The target is the tellurite resistance protein TerB from Psychrobacter.

Target sequence: MDLNKLMQMAIEHQQQQEASKLQHNATFELLALTFIRTVPPVQREQELSLSMKEVIDNAGYLDDEQEEIFLELMGNAKNIVIDMAITMETSR

Starting nanobody, numbered sequentially: EVQLVESGGGLVQPGGSLTLSCAASGFIGRVKYTAWYRQAPGKKRELVAFILGNGTTTYMDSVKGRFTISRDNAKNSVYLQMNSLRAEDTAVYYCAARYEGSRSKSWGQGTLVTVSS

Folding the sequences together gives this model.
């Protein structure tokens, strides 16, 4: 294997790692959004707060990007819980 | 590195109010969240409230409606306003913060709050 071929393989490996990381984070985001949708709206304030508490108590269990995705999504979803609950009640 | 210093603890009567401060100094990166914990004698340290980098606040049930967490970015400080204090709130209060790039929380030394007649 010559030097040019070795350098090309290293570049391709780095590009694969970045693409794999982006797909991993996108998959985690979809799982977090799916979890939010499974929590009944009237329970979201408490359930999402407890979920964020678990992550904060156990710092380092998620990687930095996953932790940020999780906390941001849960915090934002907590803020809309009342409106979703009202919508569900009126559409029964 | 980052140092966190709590202040504002003291002796207060039941029903009273107190404001705790958590000042960050040293090399301060982007904060992901700041949390207040407390530890009563003989008990495990427990989470009380937290504020995320985006400003979202969350309170544990034992303090909801009585405590308010806030942040002043210009002063690198986070505050815990404690109202309607009860004997059960007697504890050493700690601030903790998570910064981008760190795998663990940074902790302050604690400040004692005593609620007693």

All structures and changes in binding described here are computational predictions, not measurements.

## Step 1: L52W and T57E

With the CDR2 mutations L52W and T57E, the nanobody ranks far worse than the starting design, which remains the template (the best design so far). There, binder L52 rests against target L71, and the T57 backbone hydrogen-bonds to target K78. The variant has no reliable pose. Tryptophan may be too bulky here, but the two effects cannot be separated.

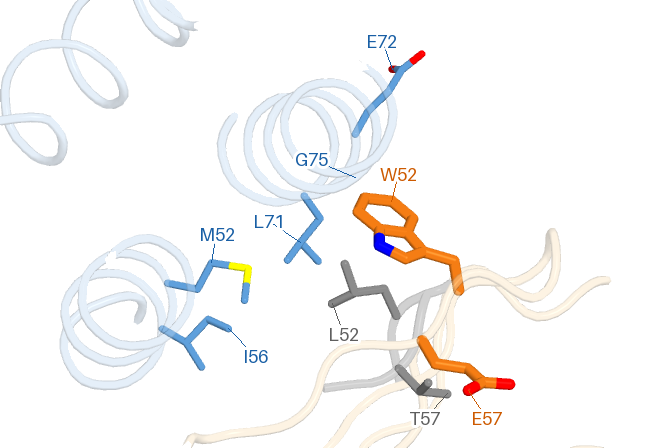
L52W and T57E near target M52, L71 and G75, with old side chains in gray, new ones in orange and target residues in blue. Here and below, any dashes link polar atoms that lie close in one sampled model; the discussion ignores those that don't recur across predictions.

## Step 2: F50Y and T56P

Combining F50Y and T56P in CDR2 is expected to hurt severely. In the template, F50 lies against the hydrophobic target residues M52 and I56, while T56 meets target G75. The model cannot place the variant with confidence. A buried hydroxyl at 50 or a backbone constrained by proline could be responsible.

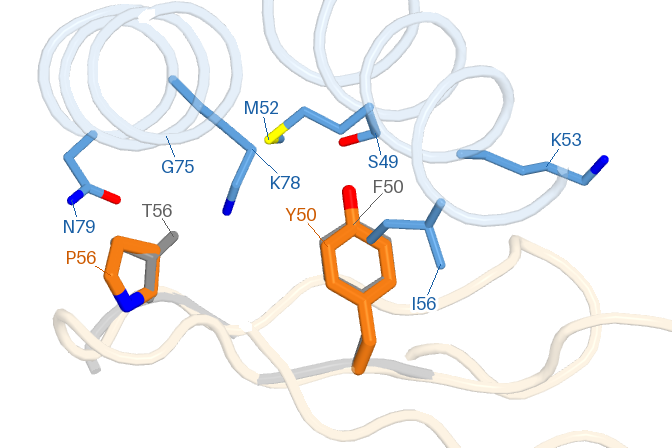
F50Y and T56P laid onto the template's pose, beside target M52, I56 and G75.

## Step 3: K32D and S102G

K32D in CDR1 with S102G in CDR3 comes out far behind in the prediction. Binder K32 forms salt bridges with target D64 and E67, whereas S102 only grazes D64. No dependable pose emerges, but repulsion between the new aspartate and this acidic patch is a plausible cause.

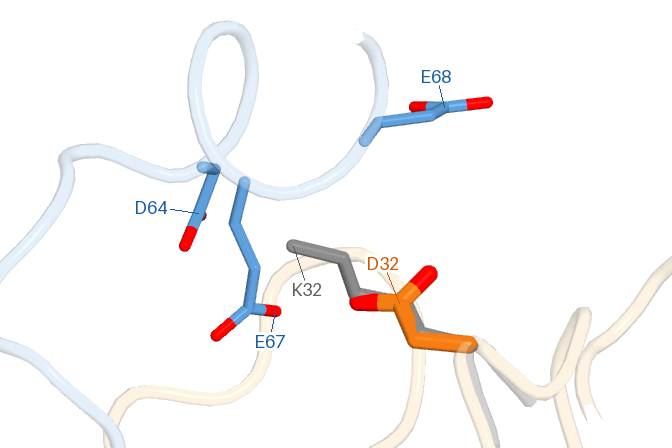
K32D overlaid on the template's pose, with target D64, E67 and E68.

## Step 4: N54F and E100R

The variant carrying N54F in CDR2 and E100R in CDR3 ranks better and becomes the template. Where N54 only brushes target E72 and N76, F54 packs against E72 and G75. Binder E100 has no stable contact, but R100 lies along target E68 and forms a salt bridge with it.

Elsewhere, binder K32 and R98 gain packing against target E68 and E67, respectively. Binder R30 and R98 lose their respective salt bridges to E68 and D64, and R103 loses its hydrogen bond to the target G60 backbone. A positive charge probably suits this acidic surface, though either mutation could supply the gain.

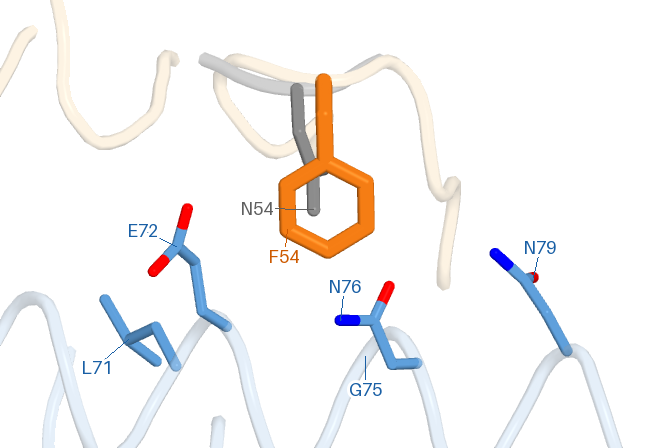
N54F beside target E72, G75 and N76.

## Step 5: K105V

K105V in CDR3 leaves the ranking about level and is not kept. The lysine hydrogen-bonds to the backbone of target I56. Valine cannot do so and only skims target A59, while binder R98 loses its packing on A59. These contacts appear to contribute little overall.

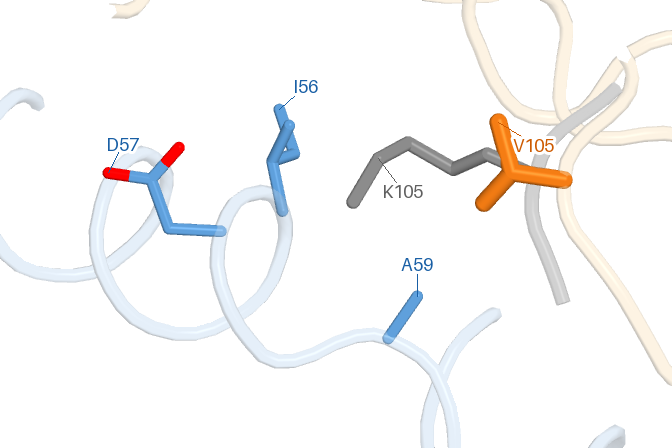
K105V with target I56, D57 and A59.

## Step 6: T56Y and R100Y

By the model, T56Y with R100Y makes the nanobody far less likely to bind. Template T56 touches target G75 and hydrogen-bonds to N79, and R100 pairs with target E68. The variant's placement is uncertain. Tyrosine cannot replace the salt bridge at 100, and its ring may fit poorly against the helix at 56.

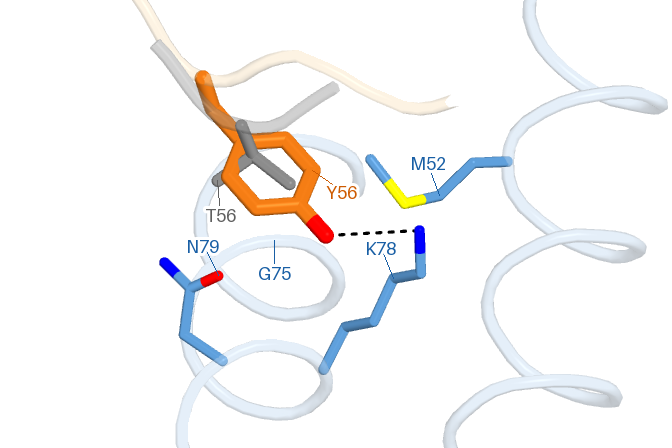
T56Y near target G75, K78 and N79.

## Step 7: T56N and R103W

T56N together with R103W in CDR3 comes out ahead in the prediction, and both mutations enter the template. N56 keeps the packing on target G75 and hydrogen-bonds to its backbone, replacing the threonine's bond to N79. Binder L52 also gains contact with target M52. R103 scarcely reaches target G60, and W103 has no lasting contact. The contacts point to the asparagine, whose amide can reach the backbone that glycine leaves exposed, but neither mutation is tested alone.

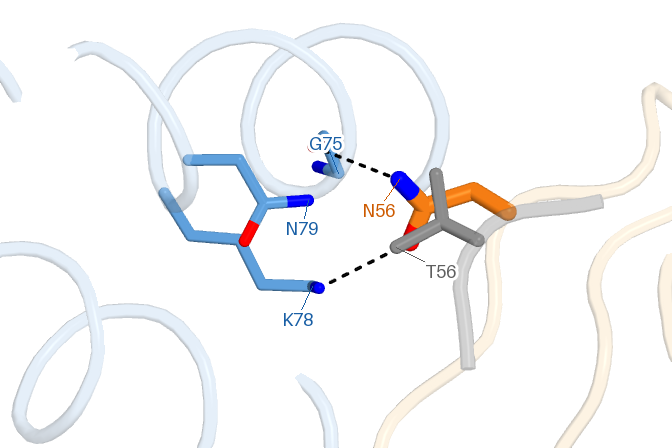
T56N with target G75, K78 and N79.

## Step 8: F50Y

On its own, F50Y ranks far worse than the template. The phenylalanine sits against target M52 and I56, while the tyrosine variant yields no trustworthy pose. Since the only difference is a hydroxyl, this hydrophobic site probably lacks the room or the hydrogen-bond partner for it. F50Y could therefore suffice to explain step 2.

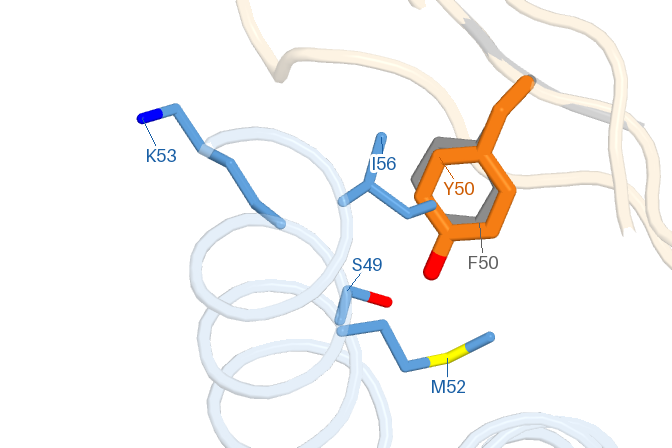
F50Y laid onto the template's pose, among target S49, M52, K53 and I56.

## Step 9: Y33L and F54T

Pairing Y33L in CDR1 with F54T is expected to hurt greatly. Template Y33 packs against target I56 and L71 and hydrogen-bonds to the I56 backbone, while F54 lies on target E72 and N76. The model finds no convincing arrangement for the variant. Leucine lacks the tyrosine's reach and hydroxyl, which may matter, although F54T could also contribute.

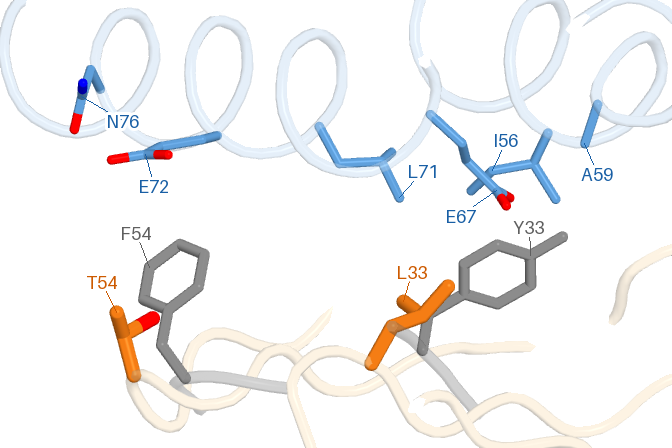
Y33L and F54T with target I56, L71, E72 and N76.

## Step 10: F54S

F54S makes the nanobody more likely to bind, by the model, and is carried forward. The ring's packing on target E72 and N76 gives way to hydrogen bonds to E72 from both the serine's backbone and its side chain. Binder K105 loses a bond to the target D57 backbone. A small hydrogen-bond donor seems to suit the glutamate better than an aromatic ring does.

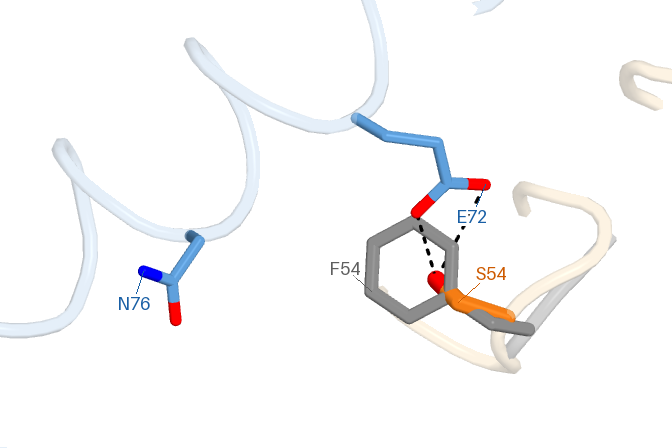
F54S beside target E72 and N76.

## Step 11: L52H and T57A

The L52H and T57A variant falls far behind the new template in the prediction. L52 contacts target M52, L71 and E72, and T57 bonds to target K78 through its backbone. Alanine could in principle keep that bond, so the polar histidine in a largely hydrophobic site is the likelier cause. Without a reliable pose, this remains an inference.

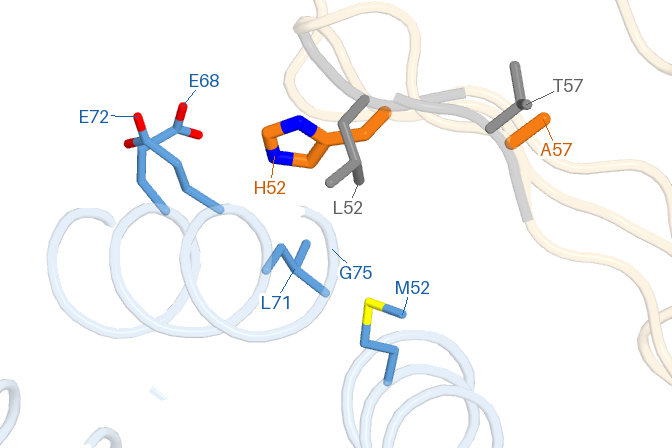
L52H and T57A near target M52, L71 and E72.

## Step 12: K32R and R100S

K32R with R100S ranks worse. R32 preserves the lysine's salt bridges to target D64 and E67, but S100 gives up the arginine's packing and salt bridge with target E68 and only grazes D64. Binder R30 and R98 regain their bridges to E68 and D64, while Y33 loses its hydrogen bond to target I56 and L47 its packing there. The loss of R100 may explain the decline, though the larger residue at 32 could also disturb neighboring Y33.

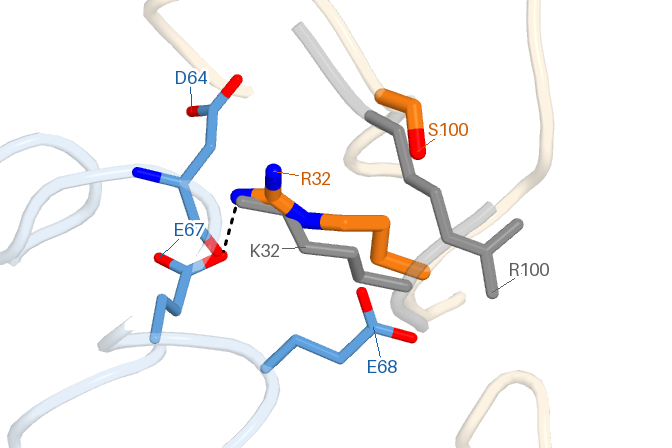
K32R and R100S with target D64, E67 and E68.

## Step 13: K32Y and N56E

A nanobody bearing K32Y and N56E is far less likely to bind, according to the model. Template K32 pairs with target D64 and E67, and N56 hydrogen-bonds to target K78 and the G75 backbone. No pose is dependable, but tyrosine removes a complementary charge and glutamate removes a side-chain donor, and either could be costly.

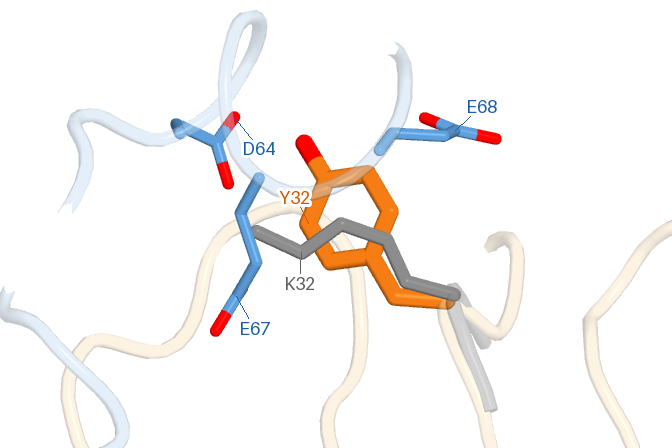
K32Y superimposed on the template's pose, facing target D64, E67 and E68.

## Step 14: K32R and T58D

K32R combined with T58D in CDR2 comes out far behind in the prediction. R32 still touches target D64 but forms a salt bridge with E68 in place of D64 and E67. T58 packs against target S49 and K78 and hydrogen-bonds to K78, whereas D58 only bonds to S49.

Binder N56 trades its bond to target G75 for bonds to N76 and N79, and R98 regains its bridge to target D64. Binder Y33 loses its bond to target I56, and L52 its contact with target M52. The drop is larger than in step 12, hinting that aspartate fits poorly at 58, although neither step isolates a mutation.

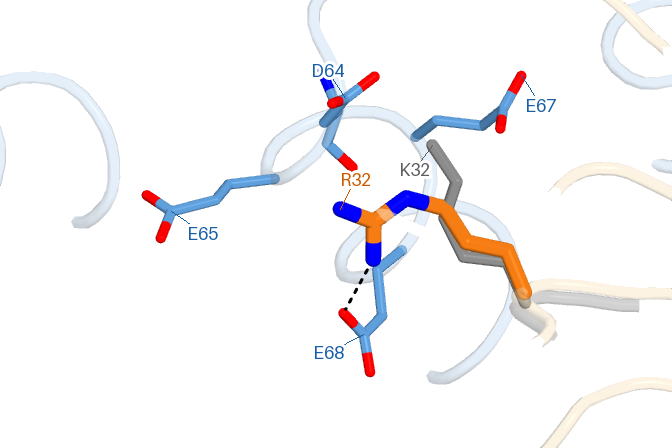
K32R near target D64, E65, E67 and E68.

## Step 15: Y33L and F50Y

Together, Y33L and F50Y rank far worse. Both template rings contact target I56, with Y33 also reaching target L71 and F50 reaching target M52. The variant cannot be placed reliably. Because F50Y is already very unfavorable alone, this step says little about leucine at 33.

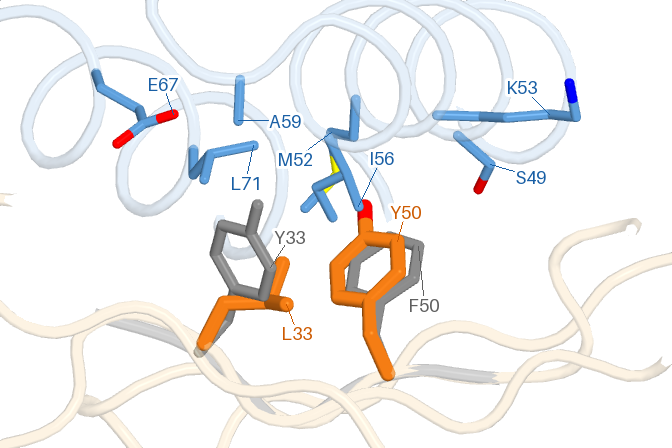
Y33L and F50Y laid onto the template's pose, around target M52, I56 and L71.

## Step 16: Y33F and F50M

Y33F with F50M is expected to hurt substantially. F33 still packs against target I56 and L71, and M50 against target M52 and I56. The tyrosine's hydrogen bond to the I56 backbone disappears, as does the packing of binder R98 on target A59. These modest changes do not fully explain so large a drop; the hydroxyl at 33, the flat ring at 50 or both may be important.

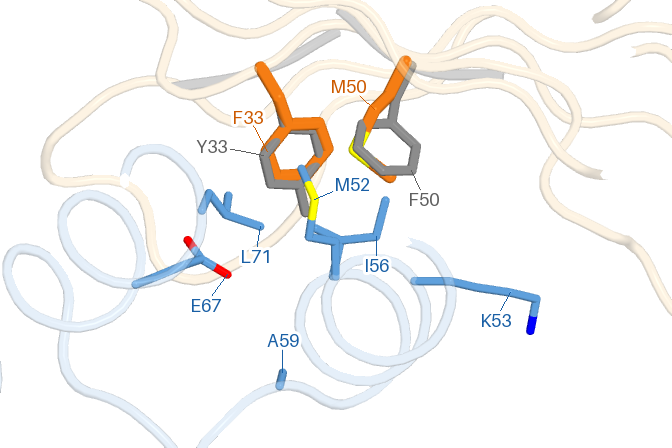
Y33F and F50M with target M52, I56, A59 and L71.

## Step 17: N56R and T58N

The prediction puts N56R with T58N far behind the template. Binder N56 and T58 both hydrogen-bond to target K78, and they pack against target G75 and S49, respectively. The variant has no well-defined pose. Arginine may be repelled by K78, and asparagine may not reproduce the threonine's packing.

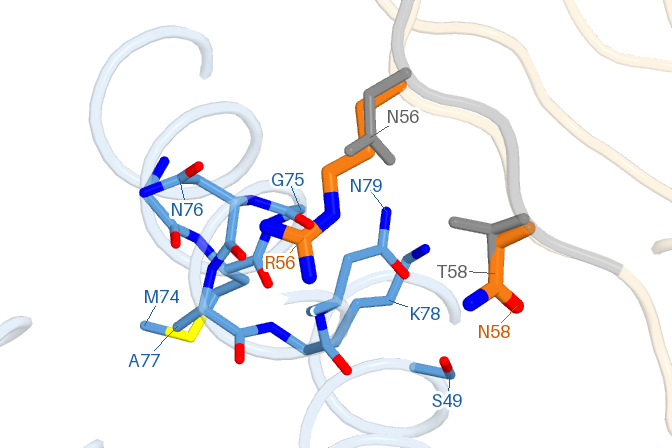
N56R and T58N overlaid on the template's pose, near target S49, G75 and K78.

## Step 18: F50R and L52I

With F50R and L52I, the nanobody ranks far worse. In the template, F50 and L52 together cover target M52, I56 and L71. The model gives no credible pose for the variant. Placing a charge on this hydrophobic patch is the more obvious liability, though isoleucine's different branching could also matter.

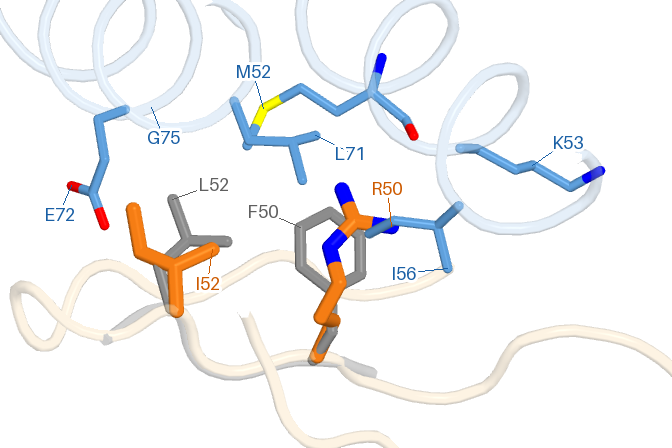
F50R and L52I laid onto the template's pose, with target M52, I56 and L71.

## The final design and the target's preferences

The best design is the template from step 10. It carries N54S, T56N, E100R and R103W, ranks far better than the start and has a confidently predicted interface.

Final sequence: EVQLVESGGGLVQPGGSLTLSCAASGFIGRVKYTAWYRQAPGKKRELVAFILGSGNTTYMDSVKGRFTISRDNAKNSVYLQMNSLRAEDTAVYYCAARYRGSWSKSWGQGTLVTVSS

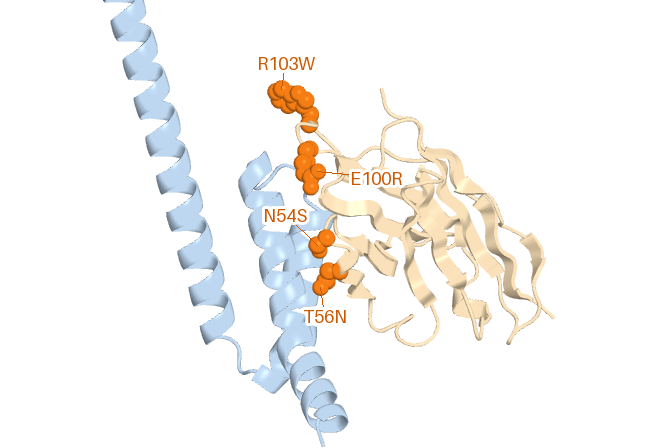
The whole final complex, with the target in pale blue, the binder in pale orange and side chains that differ from the start as orange spheres.

The predictions favor closely fitted hydrophobic side chains over target M52, I56 and L71. Binder Y33, F50 and L52 supply them, with Y33 also bonding to the target backbone. Position 50 has the clearest requirement, since even an added hydroxyl is strongly disfavored. Positions 33 and 52 change only in pairs, but all such variants rank far worse.

Opposite target D64, E67 and E68, the predictions favor positive charge, supplied by binder K32, R98 and R100. Along target E72 to K78, they favor compact polar residues: serine at binder position 54 and, less certainly, asparagine at 56 and threonine at 58. Framework residues Y37, L47, M60 and K64 extend the interface to target D57, K53 and E45, but their importance is untested. Position 105 tolerates valine, and W103 makes no steady contact.

The changes to avoid, by these predictions, are polar or charged groups at 50 and 52, loss of positive charge at 32 or 100, and bulky or charged replacements at 56 and 58. Apart from F50Y, these cautions rest on paired mutations.